Designing a minibinder for the Ras-associating domain of afadin

A site built largely from β-strands poses a mixed chemical problem. Its exposed backbone groups need hydrogen-bond partners, its nonpolar side chains favor being covered, and its charged groups are costly to take out of water. The site considered here, on the Ras-associating domain of mouse afadin, had all three features close together.

Target sequence: SGGTLRIYADSLKPNIPYKTILLSTTDTADFAVAESLEKYGLEKENPKDYCIARVMLPPGAQHSDERGAKEIILDDDECPLQIFREWPSDKGILVFQLKRRPP

Starting minibinder, 77 residues: NDDDLLRRNLIVTISKTPKGNYKYDFRFAAPRMPSDDITAVPAKDLAEAKRLATEYGRQWAEQGGVKDPTVRVRVRQ

Modelled complex:
Amino acid sequence: SGGTLRIYADSLKPNIPYKTILLSTTDTADFAVAESLEKYGLEKENPKDYCIARVMLPPGAQHSDERGAKEIILDDDECPLQIFREWPSDKGILVFQLKRRPP
Amino acid sequence: NDDDLLRRNLIVTISKTPKGNYKYDFRFAAPRMPSDDITAVPAKDLAEAKRLATEYGRQWAEQGGVKDPTVRVRVRQ
């Protein structure tokens, strides 16, 4: 099944609030990286230099708030839309950030 | 109050791309609200595209913190 997912890229394009991509529940993080790069006008970049991180925020927080945020980089074969749909509603806010892969 | 209702009123505009798939534009009736689109969305016909517009629009609005949005679908062209 398919759905939309908001992808933030605050470290790459701070003036763009977010971009939306369409995924199936079985689309992997490396596929989502490639789709996200295209949406952000970064299609010339090598997708292997980038990653998607899931960021868990306290309830009521904005995606840009750093207080209480916990960030986990997705393995290439994890499925972001599936993670989003399975996220318990009482665990706070889950957002996804496209960012350059750390060294 | 009326501004609160407009902030829940989502308009999804469907247009057909030159490749024969669909673009969905997501926009709220209230000013100063976020907007976005998705493109290259497959649908077998316009009836399916309209059904998907409601489904994807609701998902998109709720991801942005808007609960129980009122979705209106428009077809351009």
């Amino acid at each position: 099944s398919g759905g939309t997912l908001r992808i933030y890229a605050d470290s790459l394009k701070p003036n763009i609030p977010y971009k939306t991509i369409l995924l199936s529940t079985t689309d992997t993080a490396d596929f989502a990286v490639a789709e996200s790069l295209e949406k952000y006008g970064l299609e010339k970049e090598n997708p292997k230099d980038y990653c998607i991180a899931r960021v868990m925020l306290p309830p009521g927080a904005q995606h840009s708030d750093e207080r209480g945020a916990k960030e986990i980089i997705l393995d290439d074969d994890e499925c972001p839309l599936q993670i989003f749909r399975e996220w318990p509603s009482d665990k706070g806010i889950l957002v996804f950030q496209l960012k350059r892969r750390p060294p | 109050n009326d501004d609160d209702l407009l902030r829940r009123n989502l308009i999804v505009t469907i247009s057909k791309t030159p490749k024969g798939n669909y673009k969905y534009d997501f926009r709220f009736a209230a000013p100063r609200m976020p907007s976005d689109d998705i493109t290259a969305v497959p649908a077998k016909d316009l009836a399916e595209a309209k059904r998907l517009a409601t489904e994807y629009g609701r998902q998109w609005a709720e991801q942005g913190g808007v609960k129980d949005p009122t979705v209106r679908v428009r077809v351009r062209q």

Structures and binding changes alike came from computational prediction, and none was measured in a lab.

The starting binder met the target mainly through its third strand and second helix. On the strand, Asp36, Asp37 and Ile38 faced target Tyr18, Lys19, Thr20 and Lys39. On the helix, Tyr56, Gln59, Trp60 and Gln63 lay along the target stretch from Gly3 to Arg6 and the side chains around it. Each design was made from the current lead, the best design up to that point, and compared with it.

1. The first design combined Asp36→Phe/Gln59→Tyr/Gln63→Leu/Gly64→Glu. Asp36 had hydrogen-bonded to target Thr20, both glutamines to the backbone of target Thr4, and Gln63 also to that of Arg6, a residue Gly64 only grazed. Predicted affinity was far lower, and the binder could no longer be placed reliably. Losing three polar side chains that paired with target backbone was a plausible cause, although the four substitutions could not be judged separately.

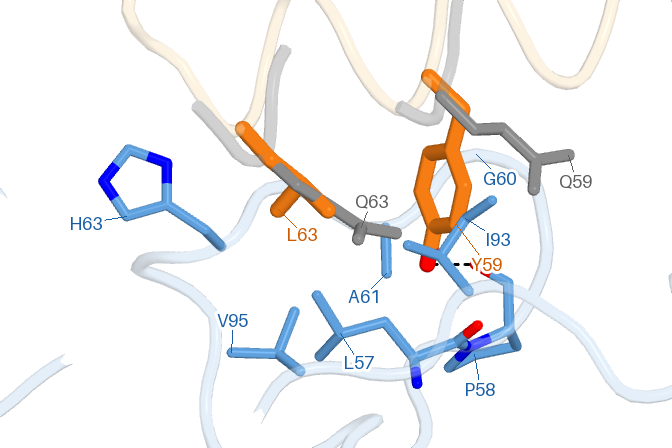
Gln59→Tyr and Gln63→Leu, with the old binder laid onto the new pose, old side chains in gray, new ones in orange, and target residues including Leu57, Pro58 and Ile93 in blue. These views use one predicted model apiece and draw its polar contacts as dashes; only those that persist from model to model count as bonds in the text.

2. Asp37→Gln removed a charge from the binder's third strand, where the aspartate had made a salt bridge and a backbone hydrogen bond with target Lys39. The modelled interaction got weaker. No dependable pose emerged, but a neutral amide cannot form a salt bridge, which may account for the loss.

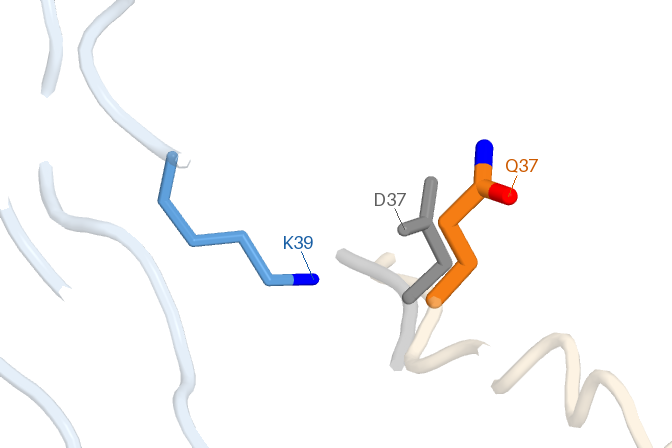
Asp37→Gln with target Lys39.

3. Asp37→Ser replaced the same partner of target Lys39 with a small, hydroxyl-bearing residue. This was predicted to destabilize the complex, and the binder's placement was again uncertain. Two neutral residues of different sizes had now fared poorly, suggesting that the charge mattered in the starting sequence.

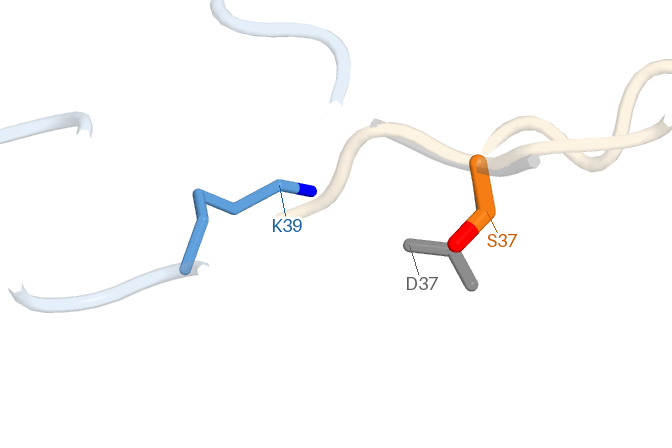
Asp37→Ser with target Lys39.

4. Next came Ser35→Ala/Asp37→Ser/Trp60→Phe/Val75→Leu. Asp37 had paired with target Lys39, while Trp60 had rested against target Tyr18 and Thr20 and hydrogen-bonded to Thr20 and Arg6. The other two had no consistent target contact. Predicted affinity was about the same, so the starting binder remained the current lead. Ser37 kept the backbone hydrogen bond to Lys39, Phe60 retained only Tyr18, and Ala35 brushed that same ring. Since Ser37 alone had been unfavorable, something among the other substitutions apparently offset it.

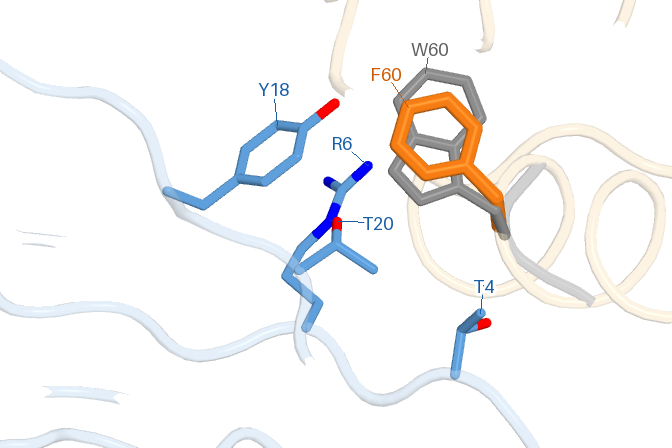
Trp60→Phe with target Thr4, Arg6, Tyr18 and Thr20.

5. Asp37→Ser/Val41→Pro changed the partner of target Lys39 together with a loop valine that had leaned on target Leu22. The pair was predicted to strengthen binding slightly, and this design became the current lead. Ser37 held the backbone hydrogen bond without the salt bridge, Pro41 had no regular target contact, and binder Ile38 reached target Thr4. Comparison with design 3 pointed to the proline as the helpful change, perhaps because its ring restricted the loop following the third strand.

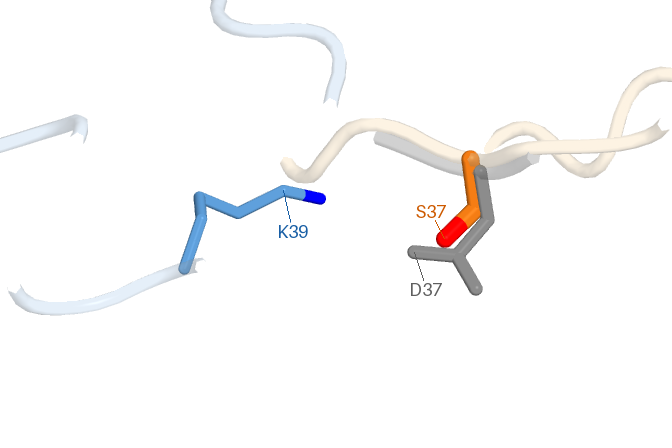
Asp37→Ser beside target Lys39.

6. Ile38→Met/Trp60→Tyr altered two largely nonpolar interface residues. In the current lead, Ile38 touched target Thr4, Thr20 and Leu22, and Trp60 engaged Thr4, Arg6 and Thr20. The modelled interaction was essentially unchanged, and neither substitution was kept. Met38 held Thr4 and Leu22 but lost Thr20, while Tyr60 lay against Tyr18 and Thr20 and hydrogen-bonded to Tyr18. Gains and losses may have roughly cancelled.

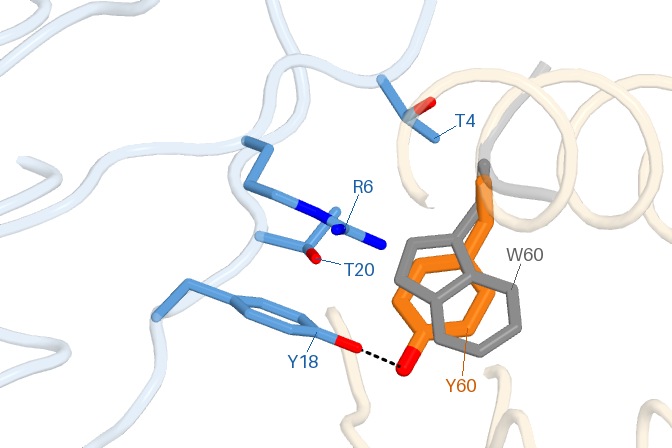
Trp60→Tyr with target Thr4, Arg6, Tyr18 and Thr20.

7. Ser35→Ala took the hydroxyl from a binder loop residue that had only skimmed target Tyr18. Predicted affinity stayed level, and the current lead stood. Ala35 made no lasting target contact, and a few contacts of binder Trp60 and Gln63 dropped away. The hydroxyl appeared to contribute little.

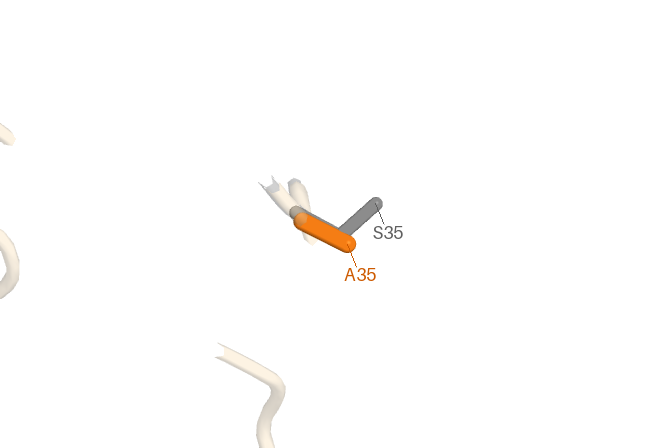
Ser35→Ala, with no target residue close enough to be drawn.

8. Ile38→Met/Gly64→Gln changed the strand residue touching target Thr4, Thr20 and Leu22, along with the helix glycine at the edge of target Arg6. The modelled interaction got much weaker, with no trustworthy pose to inspect. Met38 had been tolerated in design 6, albeit alongside Tyr60, so suspicion fell on Gln64. Glycine may have allowed the helix a close approach that a longer side chain obstructed.

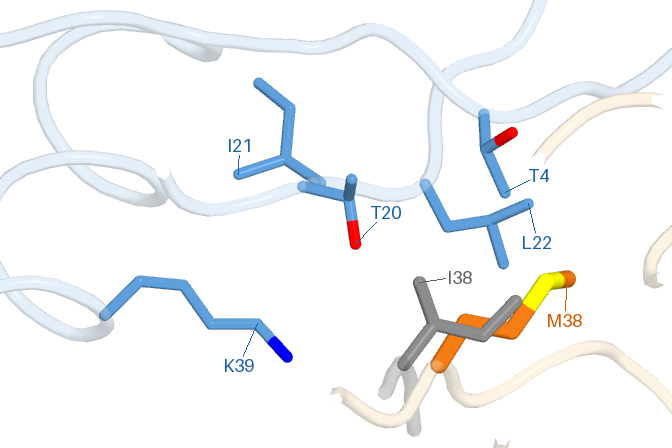
Ile38→Met with target Thr4, Thr20, Ile21, Leu22 and Lys39.

9. Tyr22→Thr put a small, branched residue in a binder loop where the tyrosine had made no consistent contact with the target. Predicted affinity was far higher, making this the current lead. Thr22 did not engage the target either, but binder Pro34 gained contact with target Pro17 and a backbone hydrogen bond to Tyr18, and binder Pro41 settled against target Leu22. Some packing against target Thr4 and Arg6 was lost. The effect was presumably indirect, perhaps through the binder's fold or seating, since contacts at the substituted position could not explain it.

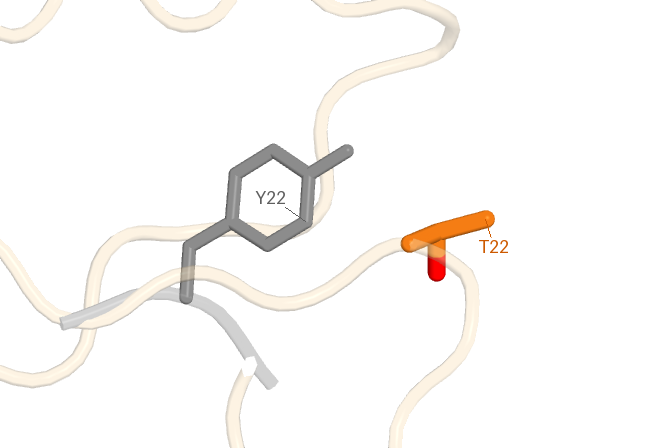
Tyr22→Thr, with the old binder laid onto the new pose and no target residue near enough to be drawn.

10. Gln59→Glu placed a negative charge on a helix residue that had hydrogen-bonded to the backbone of target Thr4. The predicted stability of the complex hardly moved, and the substitution was not carried forward. Glu59 kept that bond and added a salt bridge to target Arg85. An exposed ion pair often gains little more than it costs in lost hydration, which may have been the case here.

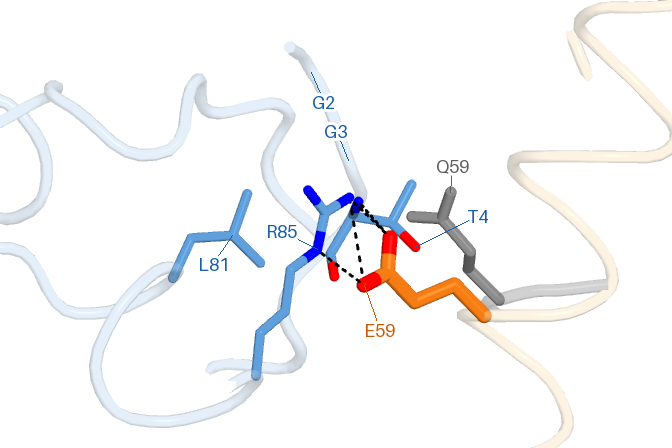
Gln59→Glu with target residues including Gly3, Thr4 and Arg85.

11. In Lys23→Arg/Ser35→Ala/Trp60→Phe/Val66→Ile, three substitutions fell at loop positions without regular target contacts. Trp60 had rested on target Thr20 and made a backbone hydrogen bond to Arg6. The combination was predicted to stabilize the complex, and all four passed into the current lead. Phe60 lay against target Tyr18, binder Gln63 regained packing against Arg6, and the three loop residues still made no steady contact. The smaller ring may have suited this version of the interface, but Phe60 and Ala35 had also appeared in the neutral design 4, and no single substitution could be credited.

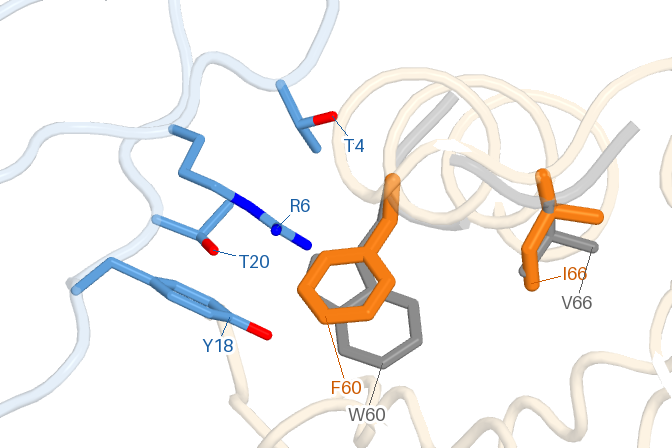
Trp60→Phe and Val66→Ile with target Thr4, Arg6, Tyr18 and Thr20.

12. Phe28→Tyr/Leu52→Asn/Thr54→Ile/Val75→Leu spread changes over two strands and the second helix. Only Phe28 had reached the target, with a glancing contact to Thr4. Predicted binding was much as before, and the current lead was retained. Tyr28 lightly touched target Arg6 and Tyr18, while the others stayed out of the interface. Among several possibly offsetting shifts, binder Asp36 gained a salt bridge to target Lys39 and binder Pro34 lost its hydrogen bond to Tyr18.

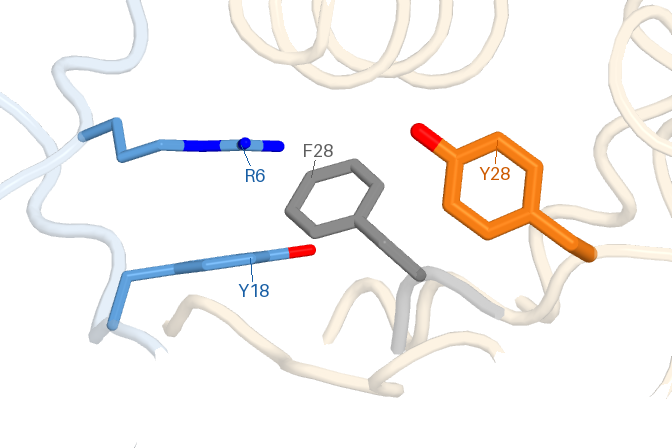
Phe28→Tyr with target Arg6 and Tyr18, the old binder laid onto the new pose.

13. Thr39→Asp added a charge to the third strand, at a residue in marginal contact with target Leu22. It made no appreciable difference to predicted affinity and was left behind. Asp39 was just as peripheral, so its carboxylate probably stayed in water.

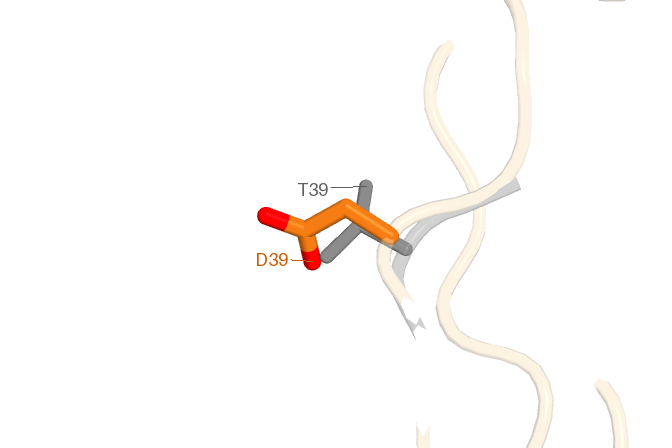
Thr39→Asp, with no target residue within drawing distance.

14. Glu55→Asn/Tyr56→Ala/Gln63→Trp/Gly64→Asp reworked the second helix. Tyr56 had covered target Gly3, Thr4 and Leu22. Gln63 had hydrogen-bonded to the target backbone at Thr4 and Arg6 while touching Leu5, Arg6 and Phe84, and Glu55 and Gly64 had grazed target Gly2 and Arg6, respectively. The design was predicted to weaken binding greatly and gave no reliable pose. Removing the tyrosine ring, losing the glutamine amide and crowding position 64 could each have contributed.

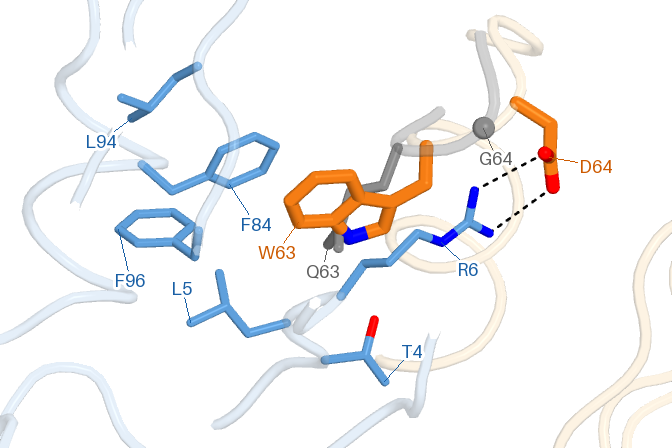
Gln63→Trp and Gly64→Asp with target residues including Thr4, Leu5, Arg6 and Phe84.

The best overall was design 11, which carried Tyr22→Thr/Lys23→Arg/Ser35→Ala/Asp37→Ser/Val41→Pro/Trp60→Phe/Val66→Ile. Its predicted affinity was far higher than that of the starting binder, and its interface was modelled with confidence.

Final sequence: NDDDLLRRNLIVTISKTPKGNTRYDFRFAAPRMPADSITAPPAKDLAEAKRLATEYGRQFAEQGGIKDPTVRVRVRQ

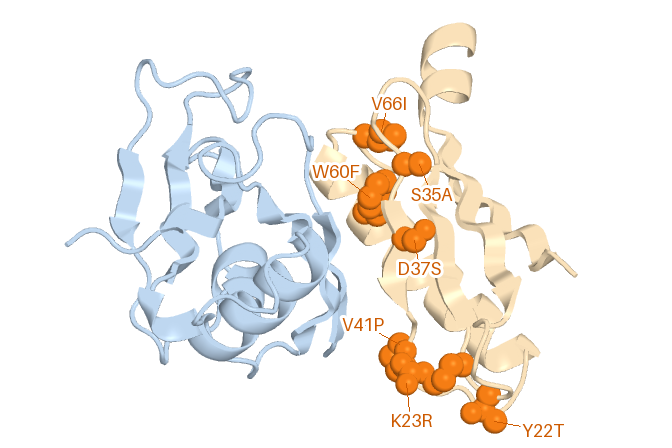
The whole final complex, with the target in pale blue, the binder in pale orange, and side chains that differ from the start as orange spheres.

The predictions favored a binder that offered polar side chains to this target's backbone: Asp36 for target Thr20, Gln59 for Thr4, and Gln63 for Thr4 and Arg6. Glutamate served about equally well at position 59. Around those bonds, the favored designs supplied nonpolar cover, with Pro34 against target Pro17 and Tyr18, Ile38 against Thr20, and Pro41 and Tyr56 against Leu22. Binder position 60 accommodated all three aromatic residues tried, with phenylalanine against target Tyr18 in the best design. Position 37 made a backbone hydrogen bond to target Lys39, and its negative charge was dispensable only alongside other substitutions. Away from the interface, threonine was strongly favored over tyrosine at binder position 22.

The predictions argued against neutralizing Asp37 on its own, and adding a charge at position 39 or 59 brought no gain. They also suggested keeping Gly64 and Tyr56 and avoiding bulky hydrophobic replacements for the residues that bond to target backbone, although those cautions rested on designs with several substitutions at once.